# Pairing with an Exposed Strand: A Minibinder on a Macroglobulin Domain

## The chemical problem

The target is a macroglobulin domain-containing protein from a Verrucomicrobiota bacterium, and the sequence shown may be only one domain of it. Its binding site poses a mixed problem. One strand, running roughly from target Asn102 to Ser110, offers its backbone for pairing. Around it lie an apolar patch (Val97, Ala98, Pro99, Ile100, Ala103), two exposed aromatic residues (Phe104 and Phe107), acidic residues (Asp92 and Glu93) and basic ones (Arg61, Arg63 and Lys106). A binder must satisfy the backbone, cover the apolar surface and place its charges with care.

Target sequence: MVTQRGPTGDLLSRNSIELAKLPAPSQPKPELKKLEASVSTSSDGDPLEVVSADALQIVARWRGHGLRKNAKIRAVWIAQDTGVAPVNFKVDEATAVAPISNAFGKFTLSRPSDGWATGKYRVEFYVDNELTDTVDLTIIPSEPRARSQQDF

The starting binder is a 73-residue minibinder. Its third strand, residues 65 to 72, lies alongside the target strand, while its first helix sends side chains towards Phe104 and the basic residues.

Starting binder sequence: FEEFKKELPDYDVKARVIEFPDGRLRLIVNITSDRKLTEKEVDEIFRKAEETADKLEYKGKKFDSLQINIFDN

Folding the sequences together gives this model.
Amino acid sequence: MVTQRGPTGDLLSRNSIELAKLPAPSQPKPELKKLEASVSTSSDGDPLEVVSADALQIVARWRGHGLRKNAKIRAVWIAQDTGVAPVNFKVDEATAVAPISNAFGKFTLSRPSDGWATGKYRVEFYVDNELTDTVDLTIIPSEPRARSQQDF
Amino acid sequence: FEEFKKELPDYDVKARVIEFPDGRLRLIVNITSDRKLTEKEVDEIFRKAEETADKLEYKGKKFDSLQINIFDN
């Protein structure tokens, strides 16, 4: 019986051995994923936690290294508590898809014609829908003065 | 659009405009390098892209937001 030799014996032996040798992936992948992010009022500015309502723009800056091909990055602006919007109101969102492993981003919001609402804000950063970083900021009222504190 | 390619000839540059239902405009610029960039190079690319975007309007209006993304290996 020529046909009985191959599959039954070999399959059971090889499949059993191969299955027993392949450990389940029990370790989570800890690579991550961390975006480095900050917020400022200028493209080259130092990170700020407090911003004047007179700011002409707010710039969210981020960088990521070791990203998976086509990783999805989201930055979500949230008005956490401003008194004029619902608590945790989503102001805006930007997305990017990283085609290769390193990405650097800037997301600049110009001051709206009605001005910035004062209050507490945050920018949440996500990679592949996993929250990876949060940058808090507070927008405070500008203090109008009759004369400049610096003349020029 | 061709202004970005003039300023950034060594990179793959793609730009598009989003017009939101409320009338806000966003310019999105994606820039890809075939080589690893230094931090100085990244800053210069941002500077050139921002300078170019500042010259542009869409339907006679400036952009309400600007998104610039740079990618390397």

The structures and the effects on binding described here are all computed: reasonable estimates from a structure prediction model, not laboratory measurements.

## The outer loop, the strand end and the N-terminus

The first variant carried Glu57Leu, in a binder loop. Incorporating this replacement was predicted not to alter affinity, so the starting design remained the running best. Glu57 had no steady contact with the target, and neither did Leu57. The exchange of an acid for an apolar side chain probably mattered little because it took place away from the interface.

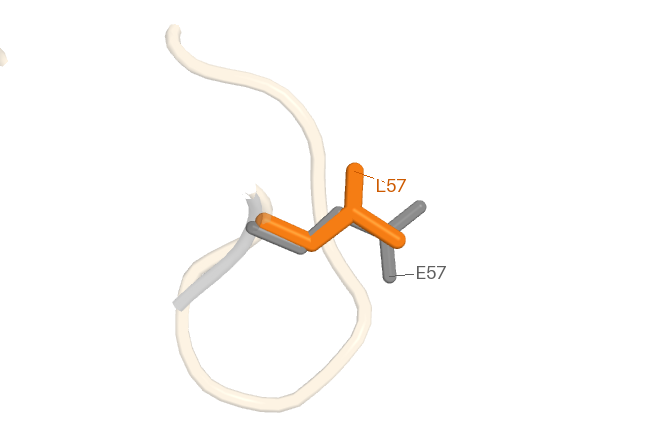
Close-up of Glu57Leu, with the old side chain in gray and the new one in orange; target residues would be blue, but none is close enough to be drawn. These views use one predicted model apiece and draw its polar contacts as dashes; the text counts only contacts that most of the models share.

The next variant carried Asp72Ala, at the end of the binder's third strand. Its interface with the target was predicted to bind no differently, and the running best stood. Asp72 had made two kinds of hydrogen bond to target Asn102, one between the backbones and one from its side chain. Ala72 kept only the backbone pairing. The side-chain bond was apparently worth little beyond what the backbone already supplied.

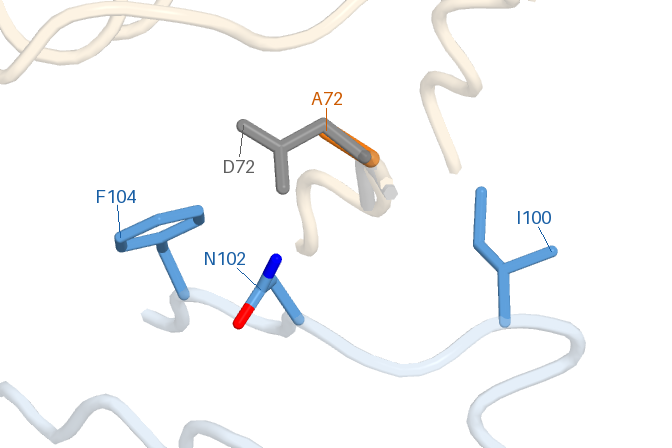
Close-up of Asp72Ala, with target residues Ile100, Asn102 and Phe104.

Glu2Asn came next, in the loop at the binder's N-terminus. For this variant, binding was expected to be stronger than the running best's, and it became the new running best. The replacement removed a negative charge but kept a polar side chain. Neither Glu2 nor Asn2 held a steady contact with the target, so the contacts do not explain the predicted gain.

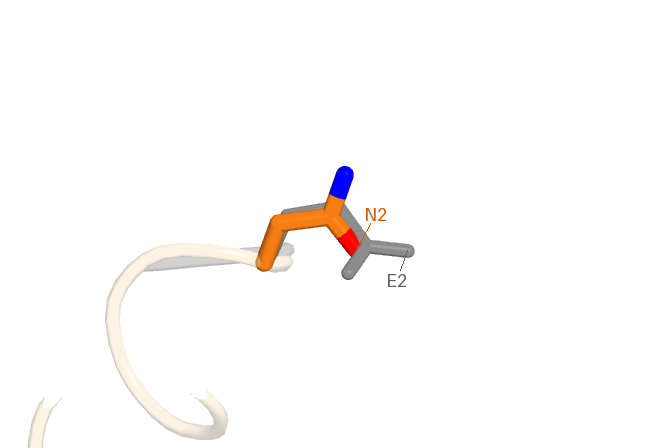
Close-up of Glu2Asn, with no target residue close enough to be drawn.

Glu57Leu was then tried again, now in the background containing Asn2. The predicted binding call against the target was no change, and the Asn2 design was kept. As before, residue 57 had no steady target contact with either side chain. The loop position seemed as indifferent in this background as in the original one.

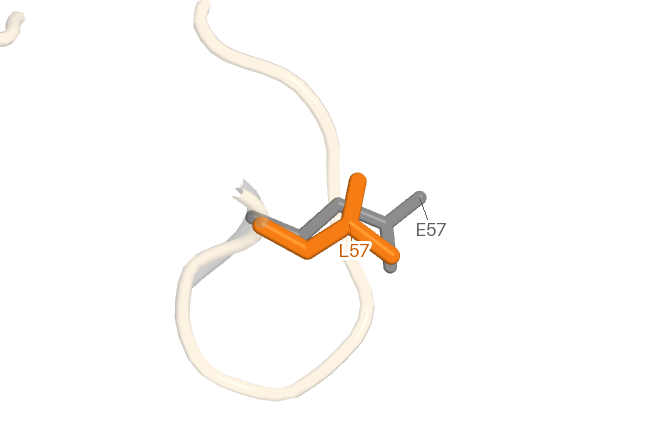
Close-up of Glu57Leu in the Asn2 background, with no target residue close enough to be drawn.

## The pairing strand and the Asp92 corner

Phe71Leu changed a residue near the end of the binder's third strand. Under this replacement, predicted affinity for the target went down, and the running best was retained. Phe71 had covered target Val97, Ala98, Pro99, Ile100 and Ala103; Leu71 reached only Pro99 and Ala103. New packing by binder residues Gln67, Asp72 and Asn73 did not make up the difference. The likely reason is that leucine, smaller and not aromatic, left much of the apolar patch uncovered.

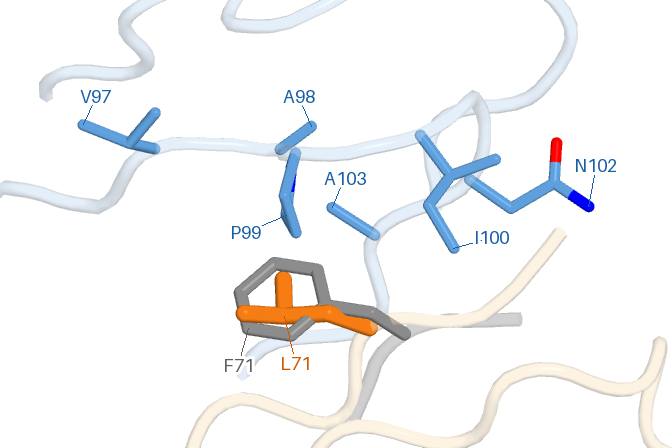
Close-up of Phe71Leu, with target residues Val97, Ala98, Pro99, Ile100, Asn102 and Ala103.

Asn69Gln lengthened a polar side chain in the same strand. Incorporating it was predicted not to alter affinity, and the design went no further. Asn69 had made only marginal contact with target Trp62, Ala96, Phe104 and Gly105, whereas Gln69 packed more firmly against Trp62 and Ala96. That extra contact brought no predicted benefit, perhaps because a polar amide gains little from lying against apolar surface.

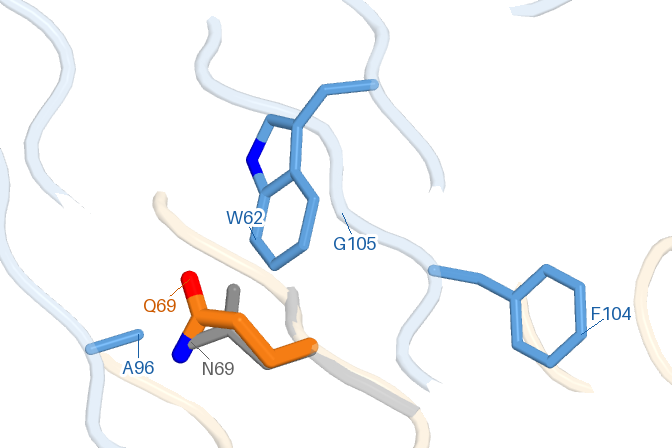
Close-up of Asn69Gln, with target residues Trp62, Ala96, Phe104 and Gly105.

Arg24His altered a basic residue in the binder's second strand. The variant's interface was predicted to bind no differently, leaving the running best in place. Arg24 had formed a salt bridge with target Asp92. His24 gave that up and instead packed against target Arg14 and hydrogen-bonded to it, while binder Ser65 and Gln67 gained packing on Phe107. The new contacts may have offset the lost salt bridge.

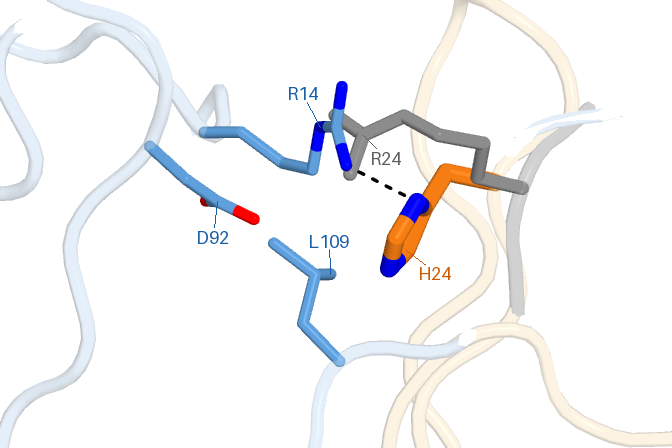
Close-up of Arg24His, with target residues Arg14, Asp92 and Leu109.

Ser65Asp placed an acid at the start of the third strand. For this variant, binding was expected to be weaker than the running best's, and Ser65 was restored. Both side chains packed on target Leu109, but Asp65 also brought a negative charge close to target Asp92. A further hydrogen bond from the backbone of binder Asp64 to Ser110, and new packing of Gln67 on Phe107, did not rescue the prediction. Repulsion between like charges is the probable cause.

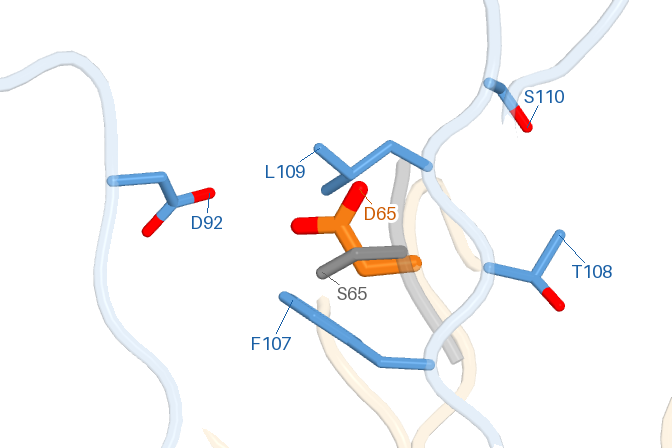
Close-up of Ser65Asp, with target residues Asp92, Phe107, Thr108, Leu109 and Ser110.

## Around Phe104 and the apolar patch

Phe46Tyr added a hydroxyl group to an aromatic residue on the binder's first helix. The predicted binding call against the target was a loss, so Phe46 stayed. Phe46 had packed on target Phe104, Gly105 and Lys106. Tyr46 kept its packing on Phe104 and Lys106 and gained a hydrogen bond to the backbone of Gly105, and Ser65 newly touched Phe107. More contacts did not mean better predicted binding here; possibly the cost of placing a polar group in this apolar spot exceeded the value of its hydrogen bond.

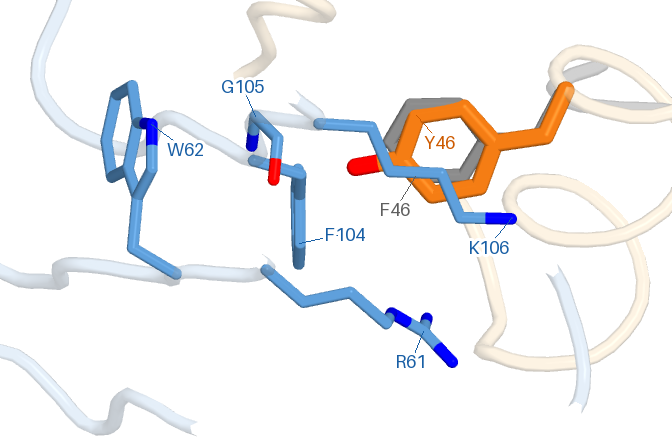
Close-up of Phe46Tyr, with target residues Arg61, Trp62, Phe104, Gly105 and Lys106.

Phe71Trp returned to the residue over the apolar patch, this time with a larger aromatic ring. Under this replacement, predicted affinity for the target held steady, and the running best was unchanged. Trp71 kept all five of Phe71's contacts and added target Trp62, Ile73 and Ala96. Together with the leucine variant, this suggests that an aromatic side chain is needed to cover the patch, but that phenylalanine already covers it well enough.

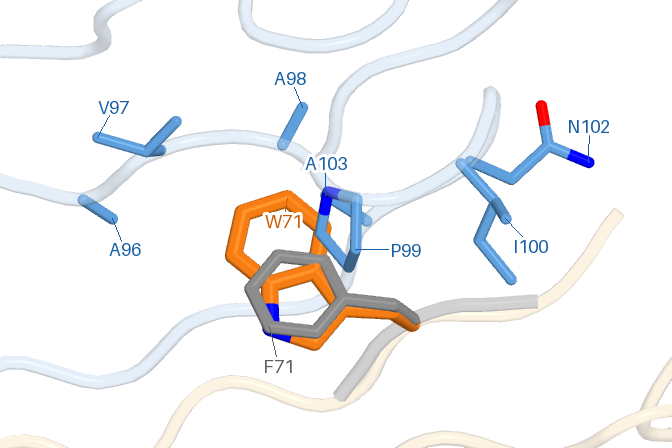
Close-up of Phe71Trp, with target residues Ala96, Val97, Ala98, Pro99, Ile100, Asn102 and Ala103.

Asn69Asp exchanged a neutral side chain for a charged one of similar size. Incorporating it was predicted not to alter affinity, and Asn69 was kept. Asp69 had the same light contact with target Trp62, Ala96, Phe104 and Gly105 as Asn69, while Ser65 gained packing on Phe107. With so little contact at this position, the new charge probably had little to act on.

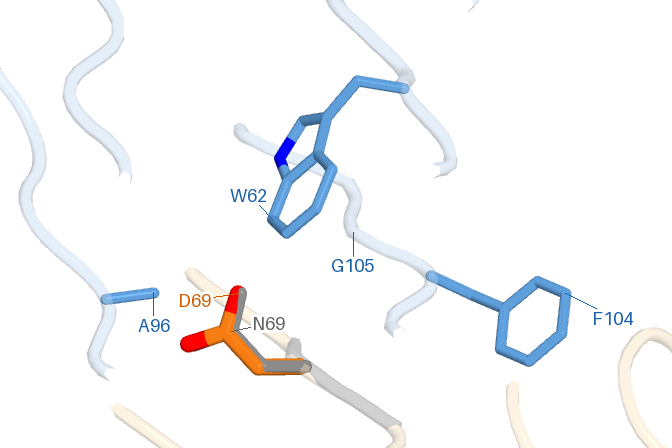
Close-up of Asn69Asp, with target residues Trp62, Ala96, Phe104 and Gly105.

Gln67Glu introduced an acid in the middle of the third strand. The variant's interface was predicted to bind no differently, and the running best stood. The side chain of Gln67 had hydrogen-bonded to the backbone of target Thr95. Glu67 lost that bond but packed on target Ala94 and Phe107, which may have balanced the account.

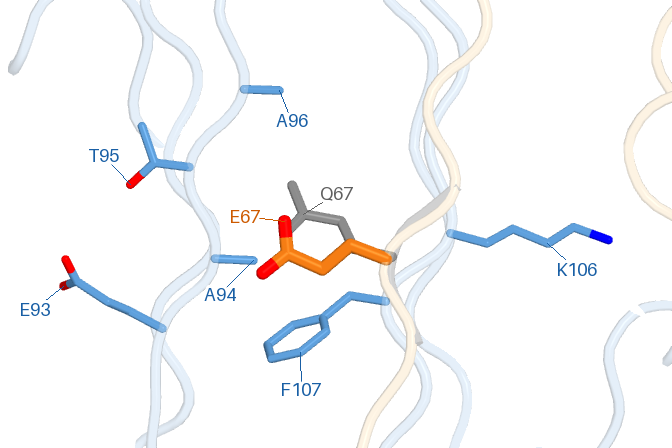
Close-up of Gln67Glu, with target residues Glu93, Ala94, Thr95, Ala96, Lys106 and Phe107.

## The charged edge and the N-terminal segment

Arg26Pro replaced a long basic residue in the second strand. For this variant, binding was expected to be weaker than the running best's, and Arg26 was retained. Arg26 had combined a salt bridge with target Asp92, a hydrogen bond to the backbone of Glu93 and packing against Phe107. Pro26 kept no steady contact, and new packing of Gln67 on Ala94 was a small return. Losing all three interactions at once plausibly accounts for the predicted decline.

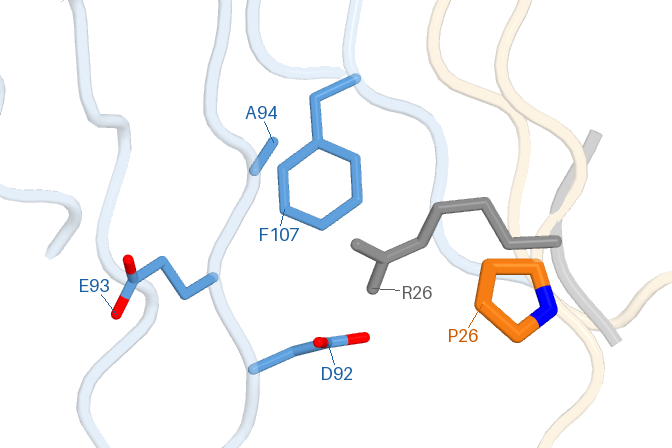
Close-up of Arg26Pro, with target residues Asp92, Glu93, Ala94 and Phe107.

Glu39Val removed an acid from the first helix. The predicted binding call against the target was no change, and the running best kept its glutamate. Glu39 had formed a salt bridge with target Arg63; Val39 had no steady contact at all. This salt bridge seems to have contributed little, perhaps because water competes well for exposed charges.

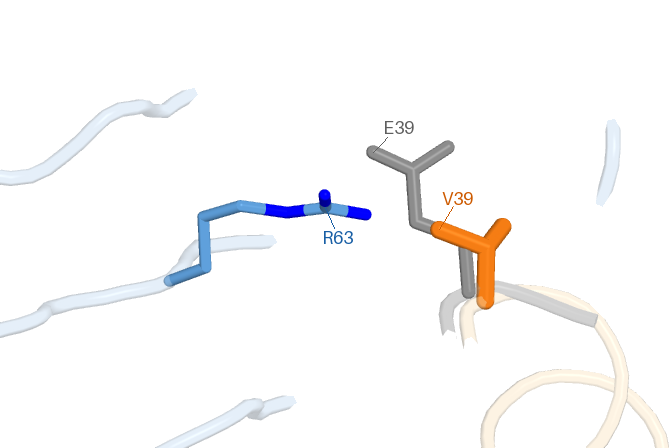
Close-up of Glu39Val, with target residue Arg63.

Gln67Lys put a positive charge where glutamate had been tried before. Under this replacement, predicted affinity for the target went down, and Gln67 remained. Lys67 preserved the hydrogen bond to the backbone of Thr95 and added packing on Ala94 and Phe107. On contacts alone it looked at least as good as glutamine, so they do not explain the predicted loss.

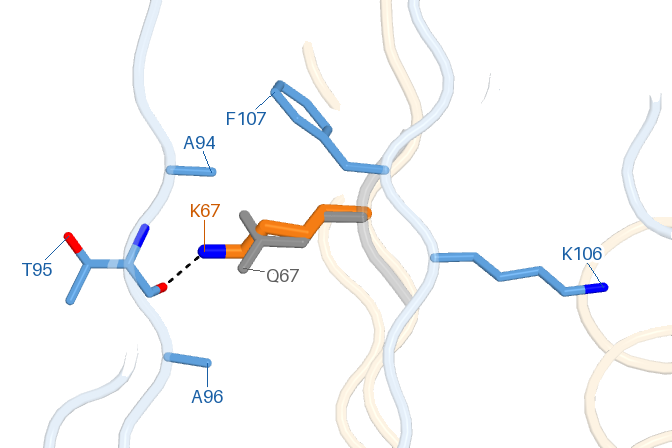
Close-up of Gln67Lys, with target residues Ala94, Thr95, Ala96, Lys106 and Phe107.

Glu3Pro changed the residue next to Asn2 in the N-terminal loop. Incorporating it was predicted to boost affinity by a wide margin, and the design carrying both Asn2 and Pro3 became the running best. Neither Glu3 nor Pro3 had a steady contact with the target. Any benefit would have to be indirect, and the contacts do not show how it arises.

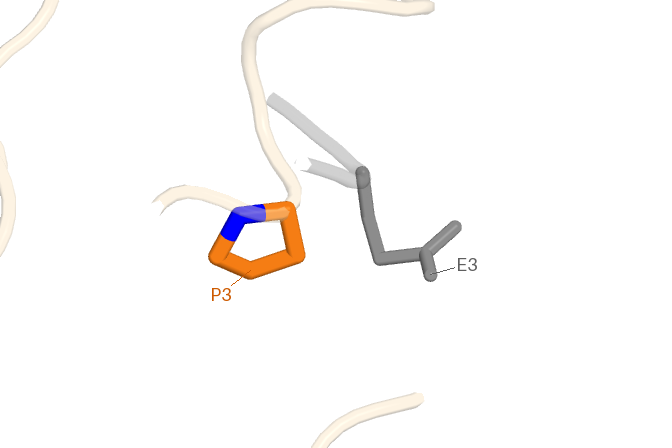
Close-up of Glu3Pro, with no target residue close enough to be drawn.

## The helix face over Phe104

Val42Met lengthened an apolar side chain on the first helix. The variant's interface was predicted to bind no differently, and Val42 was kept. Both side chains packed on target Phe104. With Met42, Gln67 gained packing on Phe107, but binder Ile70 lost its own packing on Phe104. One apolar side chain seems to have stood in for another without net advantage.

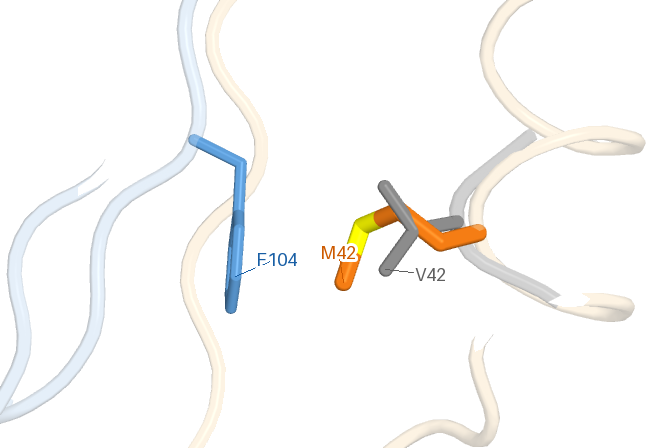
Close-up of Val42Met, with target residue Phe104.

Phe46Glu replaced the helix's aromatic residue with an acid. For this variant, binding was expected to be weaker than the running best's, and the design was not carried forward. Glu46 formed salt bridges with target Arg63 and Lys106, and Ser65 and Gln67 both gained packing on Phe107, but the packing of Phe46 on Phe104, Gly105 and Lys106 was gone. As with tyrosine, polarity at this position appears to have cost more than the new polar contacts returned.

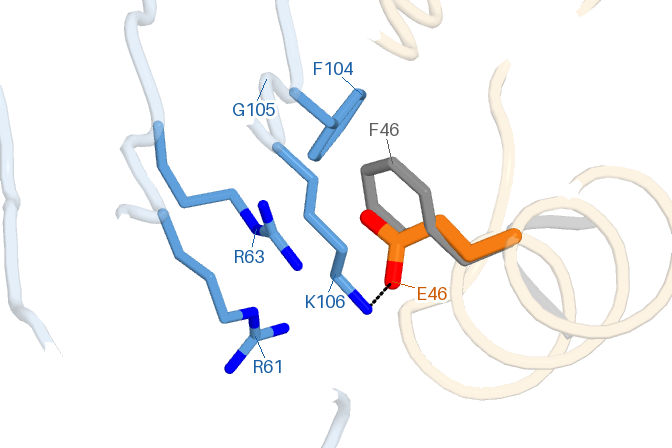
Close-up of Phe46Glu, with target residues Arg61, Arg63, Phe104, Gly105 and Lys106.

## The final design

The overall best was the design carrying Glu2Asn and Glu3Pro, predicted to bind far better than the starting binder. Its modelled interface kept the main features of the original: the strand pairing, Phe71 over the apolar patch, Phe46 and Val42 on Phe104, and Arg26 at Asp92 and Glu93.

Final binder sequence: FNPFKKELPDYDVKARVIEFPDGRLRLIVNITSDRKLTEKEVDEIFRKAEETADKLEYKGKKFDSLQINIFDN

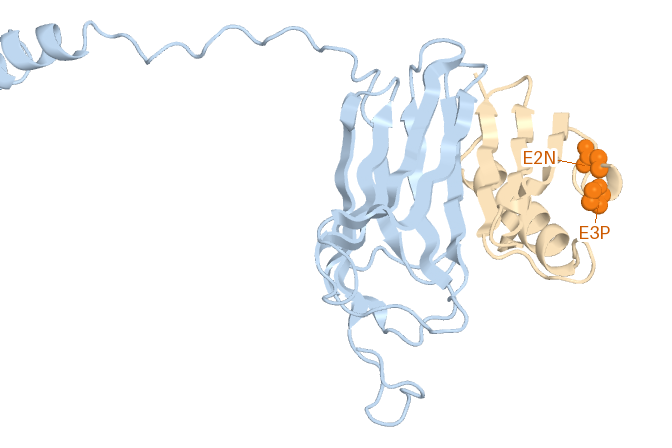
The whole final complex, with the target in pale blue, the binder in pale orange, and the side chains that differ from the start shown as orange spheres.

## What this target wants from a binder

The predictions favor a binder strand that pairs with the target backbone from Asn102 to Ser110, flanked by apolar side chains. Binder position 71 should be aromatic: phenylalanine and tryptophan were predicted to be equivalent, and leucine worse. Position 46 favors phenylalanine, since both tyrosine and glutamate were predicted to weaken binding despite new polar contacts. Position 42 needs an apolar side chain that reaches Phe104, and valine or methionine served equally.

Charge calls for selectivity. Arginine at position 26 is worth keeping for its combined contacts with Asp92, Glu93 and Phe107, although only proline was tested there, and proline can itself disturb a strand. An acid at position 65, close to Asp92, is best avoided. Lysine at position 67 is also disfavored, for reasons the contacts leave open, while glutamine and glutamate were predicted to be equal. The salt bridges of Arg24 and Glu39 and the side-chain hydrogen bond of Asp72 appeared dispensable one at a time; losing them together was not tested. Position 69 tolerated several polar side chains.

The two predicted gains came from outside the contact surface, with asparagine at position 2 and then proline at position 3. The proline was tested only with Asn2 already present, so its large predicted effect may depend on that background. The broader lesson is to protect the apolar core of the interface, to distrust a new hydrogen bond or salt bridge that puts polarity into it, and to explore positions beyond the interface as well.